The starting design is an antibody Fv set against a helix-hairpin-helix protein from Actinomycetes.

Target: MGTTGLAGPAPSRLTQRTGTDRTELPDRLGKPALRALAQAGISDLDAVAGHSRTELSALHGVGPRAIGILAELLAADGRDFRS

Starting design: VH: QVQLQQSGPGLVKPSGTLSLTCAVSGASISSYSRYSWVRQSPGRGLEWIGGIYSSGRTFYSPSLKSRVTMSVDQPKNQFSLHLTSVTAADTAVYYCARGEIFFEYWGQGTLVTVSS VL: DIQLTQSPSSLSVSVGDRVTITCRASQAAYNIFAWYQQKPGKAPKLLLYAADNLQSGVPSRFSGSGSGTDFTLTISSLQPEDFATYYCQHIYARYFFGGGTKVEIK

The predicted pose of the binder on its target:
């Protein structure tokens, strides 16, 4: 479940693509979190959405602040962590 | 300091295409961000048209998506809006905007009039 | 789609007054919520993000609160430069704006 326990719409919302569908993660996450996510093979928002909040929280370097930022990014994209 | 400078014609004929460009200075357009276009008409509030990520992935307002195209020109550090088949209802002040989620930076605004 | 209703649509107030502007969502909203200030002939300016966080450079007399369907912008002691139109914004997949609240000198 994403922020505030609300479930987002079904992930069937189709956005037009222009040759790349990868969305980088923002520097605001901090180097420890970006490094931990990268080591787990998570380099964009699509990959983040493929994992649960619990899985990501378990990564060393991904703390509550980083999880909060990821939840915001997902929700702004109409998405949520994997359940 | 990040600044957004808009350019493009302020007058468009009905059924024509509205085209605007937003030049970004003080930040690379390749850095993560969302780049959006927002319009505001007399008697209406602010209306989000759509956006494009630094990656080139687009996301458009459902009500406008059949007429909207956005693009990024990374060498020129610019992003652009094209809105086709315009009518008088598309007359508005158009703003470009930038931010990770919220619109932290805005262009100066361009009044676009659709003469009918 | 979420509809955002701002109240009131306009205010007539004096310097030093406490100002409260509300924004009601038509259904439960996520906490991705912002407030903008706009002066005539200018682009909007971000004041508050994620409901209650001040944007850099925004005076501390501005504050935000709320969750669910009701969100509030408060100006604790209005200054002359605060006469403007204020817009709320909710973000989920798309950006939704309120209709605006014009704060005018009494």
């Amino acid at each position: 479940m994403g922020t505030t326990g609300l479930a987002g719409p079904a992930p069937s919302r189709l956005t037009q693509r222009t040759g790349t569908d990868r969305t980088e993660l923002p520097d605001r996450l901090g180097k420890p979190a970006l490094r931990a996510l990268a080591q787990a093979g998570i380099s964009d928002l699509d990959a983040v959405a493929g994992h649960s909040r619990t899985e990501l929280s378990a990564l060393h370097g991904v703390g509550p602040r980083a999880i909060g930022i990821l939840a915001e990014l997902l929700a702004a994209d109409g998405r949520d962590f994997r359940s | 300091q990040v600044q957004l400078q808009q350019s493009g014609p302020g007058l468009v004929k009905p059924s024509g295409t509205l085209s605007l460009t937003c030049a970004v200075s003080g930040a690379s357009i390749s850095s993560y961000s969302r780049y959006s276009w927002v319009r505001q008409s007399p008697g209406r509030g602010l209306e989000w048209i759509g956006g494009i990520y630094s990656s080139g992935r687009t996301f458009y307002s459902p009500s406008l998506k059949s007429r909207v195209t956005m693009s990024v020109d990374q060498p020129k550090n610019q992003f652009s809006l094209h809105l086709t088949s315009v009518t008088a209802a598309d007359t508005a002040v158009y703003y470009c905007a930038r931010g990770e989620i919220f619109f932290e930076y805005w262009g100066q605004g361009t009044l676009v009039t659709v003469s009918s | 789609d979420i509809q955002l209703t701002q109240s009131p649509s306009s205010l007539s107030v004096s310097v030093g007054d406490r100002v409260t502007i509300t924004c009601r969502a038509s259904q439960a909203a996520y906490n991705i919520f912002a407030w903008y200030q706009q002066k005539p002939g200018k682009a909007p300016k971000l004041l508050l993000y994620a409901a209650d966080n001040l944007q850099s450079g925004v005076p501390s007399r501005f504050s935000g609160s709320g969750s669910g369907t009701d969100f509030t912008l408060t100006i604790s002691s209005l200054q002359p430069e605060d006469f403007a139109t204020y817009y709320c914004q909710h973000i989920y997949a798309r950006y939704f704006f309120g209709g605006g609240t014009k704060v005018e000198i009494k």

H: and L: mark heavy- and light-chain residues, numbered sequentially along each chain; target residues have no prefix. H:Tyr32 lies against the target loop around Pro26, and H:Glu100 forms a salt bridge with Arg28. H:Ile101 and the light chain cover the helix from Glu72 to Ala76, while H:Arg34, H:Tyr53 and H:Arg57 converge on Asp77. Every structure and binding effect here comes from a computer model, not from measurement.

## Design 1: H:59

H:Phe59, in CDR-H2, has no lasting contact with the target. What does H:Phe59Arg do?

It is predicted to strengthen binding, and this design becomes the reference. The arginine rests against Asp77 and hydrogen-bonds to its backbone. The pose shifts: H:Tyr32 reaches Leu25, while H:Arg34 and H:Ile101 lose Ala76. A long, positive side chain probably suits this acidic spot.

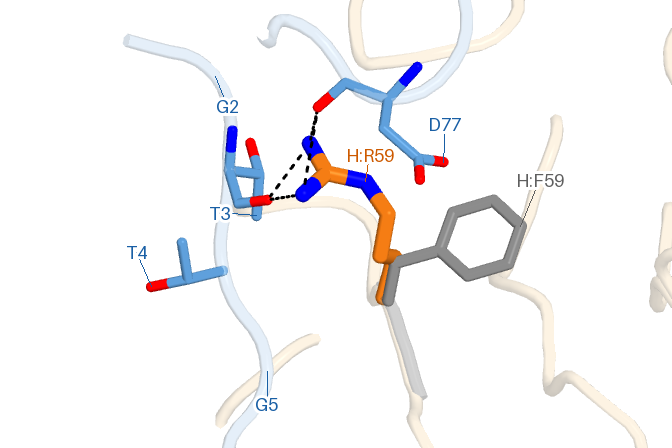
H:Phe59Arg near Asp77, with the old side chain gray, the new one orange and target residues blue. Throughout, dashed lines are the polar contacts of just the one model drawn; the text goes by what most predictions agree on, which may be fewer bonds.

## Design 2: L:92 and L:94

In CDR-L3, L:Tyr92 leans on Ala75 and Gly78, and L:Arg94 grazes Ala76. How do L:Tyr92Val and L:Arg94Gln fare together?

The modelled interaction gets weaker. Valine only brushes the helix end, glutamine makes no stable contact, and in the shifted pose L:Ala93 loses its backbone hydrogen bond to Ala75. Either mutation could have unsettled the loop.

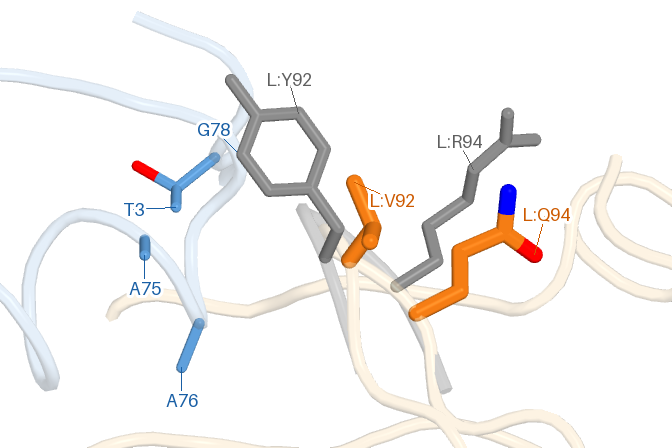
L:Tyr92Val and L:Arg94Gln with Ala75, Ala76 and Gly78.

## Design 3: H:32 and H:54

H:Tyr32, in CDR-H1, contacts Glu24, Leu25, Pro26 and Leu73; H:Ser54, in CDR-H2, skims Ser12 and Glu24. What follows from H:Tyr32Phe with H:Ser54Phe?

A large predicted loss follows, and the model cannot place the binder reliably. A ring replacing a small serine might crowd the Glu24 loop, but this pair cannot separate the two effects.

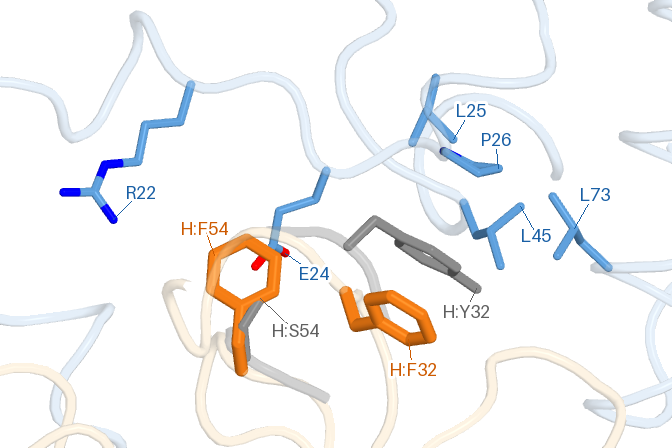
H:Tyr32Phe and H:Ser54Phe overlaid on the reference pose, near Glu24, Pro26 and Leu73.

## Design 4: L:92

Can isoleucine take over the contacts with Ala75 and Gly78, through L:Tyr92Ile alone?

This design underperforms badly in silico, with no trustworthy placement. Like valine, isoleucine branches right next to the backbone, a shape that may sit poorly in this loop.

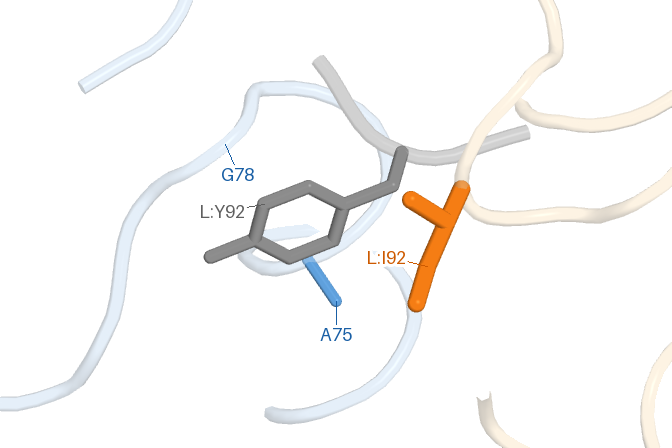
L:Tyr92Ile overlaid on the reference pose, beside Ala75 and Gly78.

## Design 5: L:92

And L:Tyr92Phe, which removes just the hydroxyl from the ring lying on Ala75 and Gly78?

Predicted binding is essentially unchanged, so the reference keeps tyrosine. Phenylalanine makes the same contacts, suggesting that the hydroxyl adds little.

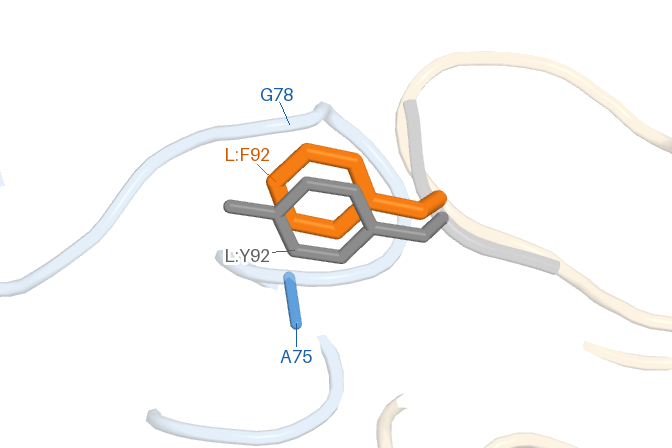
L:Tyr92Phe beside Ala75 and Gly78.

## Design 6: H:32

H:Tyr32 sits between the Glu24–Pro26 loop and Leu73. How does H:Tyr32Arg do there?

It is predicted to weaken binding sharply, leaving the pose uncertain. Despite the nearby glutamate, leucine and proline make this patch largely nonpolar, and it probably offers a charged group little in return for shedding water.

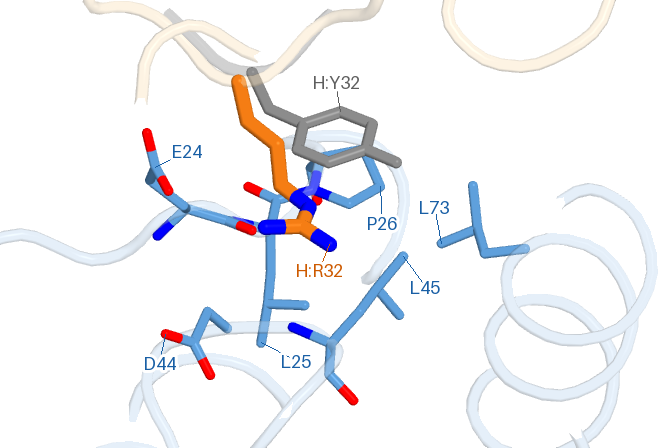
H:Tyr32Arg overlaid on the reference pose, among Glu24, Leu25, Pro26 and Leu73.

## Design 7: H:32 and L:93

L:Ala93 hydrogen-bonds backbone to backbone with Ala75 and Ala76. What happens when L:Ala93Gly accompanies H:Tyr32Phe at the Pro26 patch?

The modelled interaction gets stronger, and both mutations enter the reference. Phenylalanine keeps the tyrosine's contacts and adds Leu45, glycine preserves the backbone bonds, and H:Ile101 regains Ala76 as the pose moves. A wholly nonpolar ring may nestle better among the leucines, though glycine could contribute too. H:Ser54Phe now looks the likelier problem in design 3.

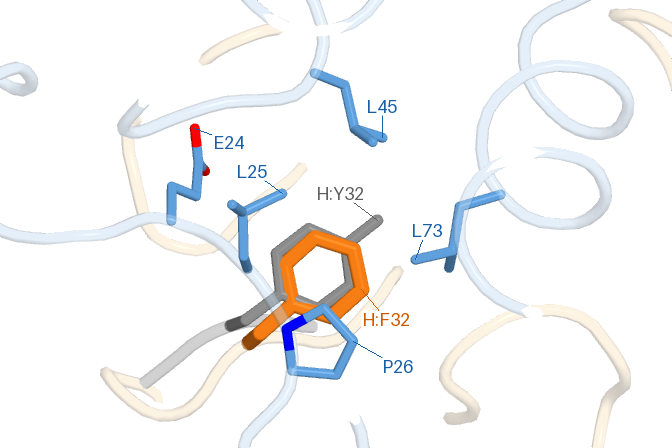
H:Tyr32Phe among Leu25, Pro26, Leu45 and Leu73.

## Design 8: H:32 and L:94

H:Phe32 now fills that patch, while L:Arg94 still only grazes Ala76. What comes of H:Phe32Asn with L:Arg94Gln?

The pair brings a steep predicted loss. Asparagine holds no lasting contact, whereas glutamine brushes Ala76 much as arginine did. The vacated nonpolar patch is the likelier cause.

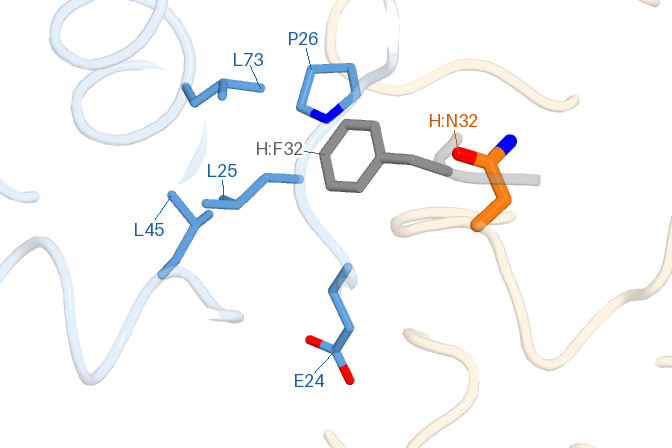
H:Phe32Asn with Leu25, Pro26, Leu45 and Leu73.

## Design 9: H:53 and L:50

H:Tyr53, in CDR-H2, lies against Glu24 and hydrogen-bonds to Asp77; L:Ala50, in CDR-L2, just reaches Glu72. Where do H:Tyr53Lys and L:Ala50His lead?

The design performs about equally in silico, and the reference stands. In a shifted pose, lysine forms a salt bridge with Asp77 but leaves Glu24, and histidine hydrogen-bonds to Glu72. The new polar contacts may merely offset the lost packing and displaced water.

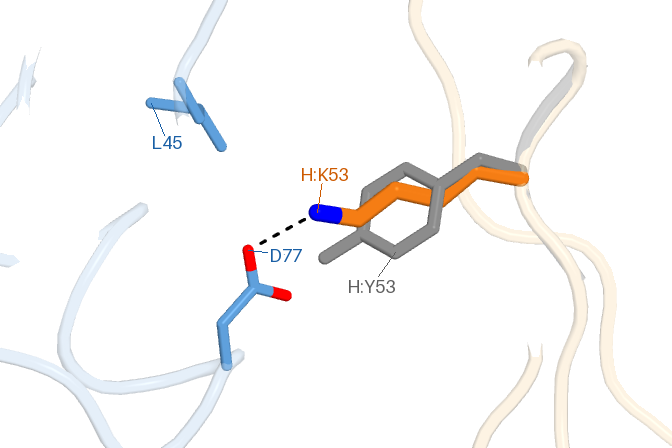
H:Tyr53Lys near Leu45 and Asp77.

## Design 10: H:32, H:53 and L:91

H:Phe32 occupies the leucine-lined patch, H:Tyr53 spans Glu24 and Asp77, and L:Ile91, in CDR-L3, rests on Ala76. How do H:Phe32Tyr, H:Tyr53His and L:Ile91Leu combine?

They are predicted to weaken binding greatly, and no dependable pose emerges. Tyrosine served at H:32 earlier, so suspicion falls more on the other two mutations, without singling out either.

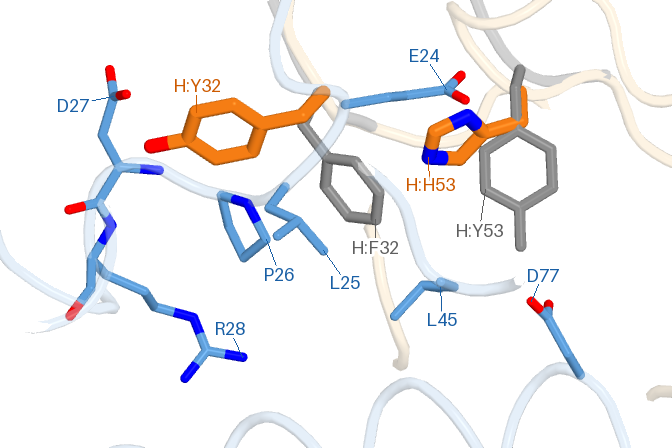
H:Phe32Tyr and H:Tyr53His overlaid on the reference pose, near Glu24, Pro26 and Asp77.

## Design 11: H:53, H:57 and H:101

Beside H:Tyr53 and its bond to Asp77, H:Arg57 now skims Glu24. H:Ile101, in CDR-H3, covers Glu72, Leu73 and Ala76. What about H:Tyr53Ile, H:Arg57Glu and H:Ile101Lys?

The modelled interaction gets far weaker, with the binder's position unresolved. Glutamate may be repelled by this acidic surface, and lysine may suit the helix's nonpolar face poorly, but neither is tested alone.

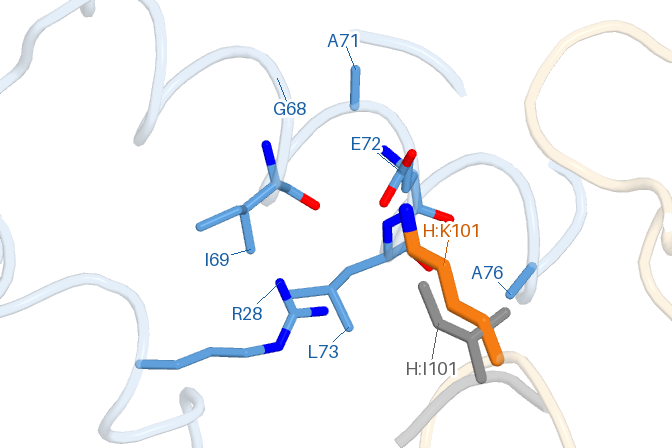
H:Ile101Lys overlaid on the reference pose, by Glu72, Leu73 and Ala76.

## Design 12: H:32 and L:94

H:Phe32 reaches from the Pro26 loop to Leu45 and Leu73, and L:Arg94 stays at the edge of Ala76. What do H:Phe32Trp and L:Arg94Ser yield?

This design underperforms in silico. Tryptophan gains a hydrogen bond to the Glu24 backbone but gives up Leu45, and serine has no stable contact. The larger ring may seat less well, although removing the arginine could also matter.

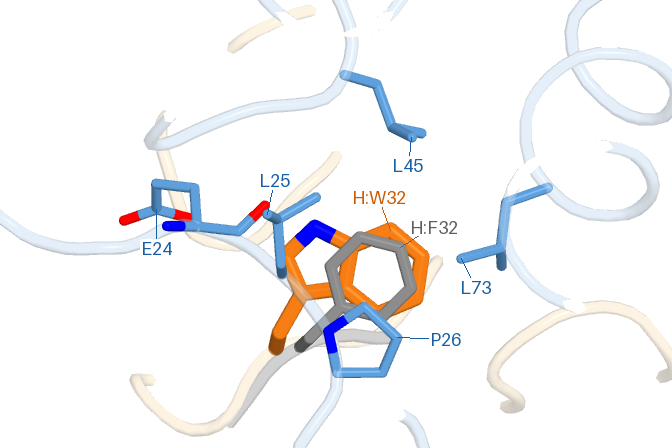
H:Phe32Trp among Glu24, Pro26, Leu45 and Leu73.

## Design 13: H:35, L:32 and L:92

H:Tyr35 makes no lasting target contact. L:Ile32, in CDR-L1, touches Ala75 and Ala76, and L:Tyr92 lies on Ala75 and Gly78. What is the effect of H:Tyr35Asn, L:Ile32Leu and L:Tyr92Asn?

The result is a predicted gain, and all three are carried forward. H:Asn35 stays clear of the target, leucine keeps Ala75, and L:Asn92 only brushes its neighbors. L:Asn31 gains a hydrogen bond to Glu72, while L:Gly93 loses its bond to Ala75. These contacts do not clearly explain the gain, but L:92 evidently can do without a ring here.

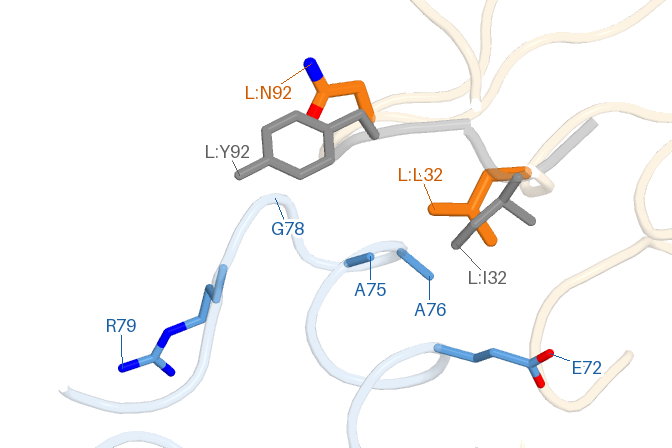
L:Ile32Leu and L:Tyr92Asn near Glu72, Ala75, Ala76 and Gly78.

## Design 14: L:31 and L:91

With L:Asn31 bonded to Glu72 and L:Ile91 resting on Ala76, how do L:Asn31Ser and L:Ile91Gly fare?

The predicted loss is large, and the model finds no convincing pose. Glycine may leave a cavity over Ala76 and loosen CDR-L3, though the serine's share is unknown.

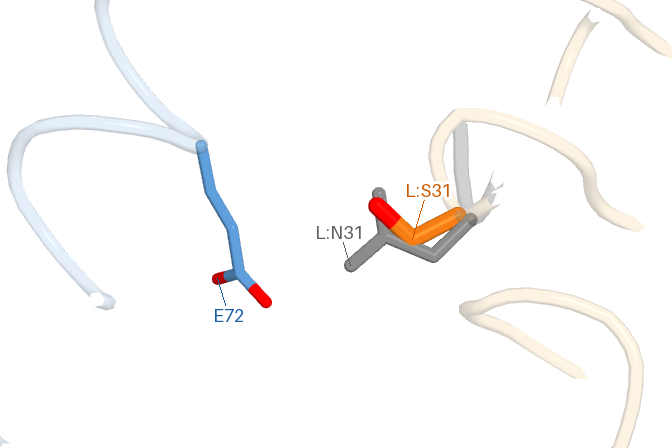
L:Asn31Ser overlaid on the reference pose, beside Glu72.

## Design 15: H:53 and L:30

H:Tyr53 still spans Glu24 and Asp77, while L:Tyr30, in CDR-L1, has no stable target contact. What do H:Tyr53Leu and L:Tyr30Ser bring?

The design outperforms the reference in silico and replaces it. Leucine keeps Glu24 without the bond to Asp77, and serine stays off the target. L:Leu32 picks up Glu72 as L:Asn31 lets go of it. Both lost hydrogen bonds thus appear dispensable, but the contacts leave the source of the gain unclear.

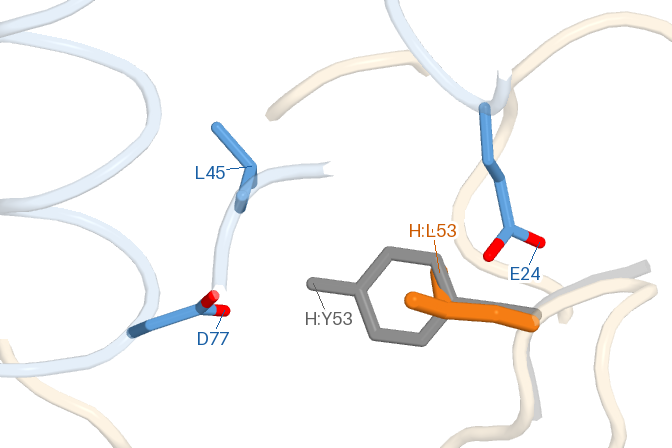
H:Tyr53Leu near Glu24, Leu45 and Asp77.

## What the target wants

Design 15 is the best overall, with a confidently modelled interface and a large predicted gain over the start. It carries H:Tyr32Phe, H:Tyr35Asn, H:Tyr53Leu, H:Phe59Arg, L:Tyr30Ser, L:Ile32Leu, L:Tyr92Asn and L:Ala93Gly.

Final design: VH: QVQLQQSGPGLVKPSGTLSLTCAVSGASISSFSRNSWVRQSPGRGLEWIGGILSSGRTRYSPSLKSRVTMSVDQPKNQFSLHLTSVTAADTAVYYCARGEIFFEYWGQGTLVTVSS VL: DIQLTQSPSSLSVSVGDRVTITCRASQAASNLFAWYQQKPGKAPKLLLYAADNLQSGVPSRFSGSGSGTDFTLTISSLQPEDFATYYCQHINGRYFFGGGTKVEIK

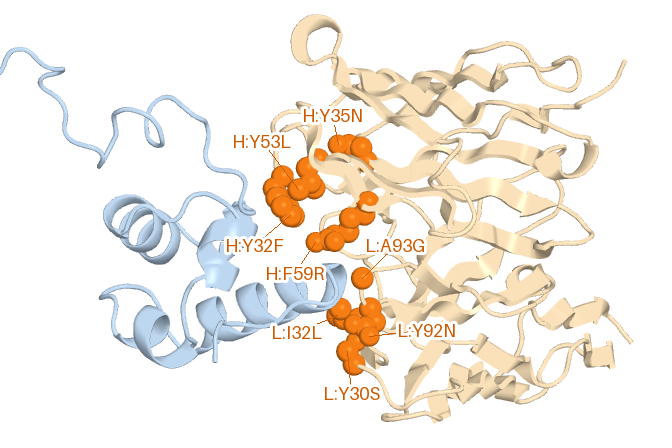
The final complex, with the target pale blue, the binder pale orange and side chains that differ from the start as orange spheres.

The predictions favor a nonpolar center: phenylalanine at H:32 against Leu25, Pro26, Leu45 and Leu73, with aliphatic side chains at H:101, L:32 and L:91 over the helix around Ala76. Glycine at L:93 bonds to that helix through its backbone.

Around this center, they favor complementary charges. H:Arg34 and H:Arg59 pair with Asp77, although the latter also lies near the like-charged Arg79. H:Arg57 pairs with Asp46, and H:Glu100 with Arg28. At Glu24, H:Leu53 supplies packing while the small H:Ser54 and H:Ser55 supply hydrogen bonds.

The clearest things to avoid are arginine at H:32 and isoleucine at L:92, each tested alone. Evidence from combined mutations also argues, less firmly, against asparagine or tryptophan at H:32, valine at L:92, bulk at H:54, an acid at H:57, a charge at H:101 and replacing L:Ile91.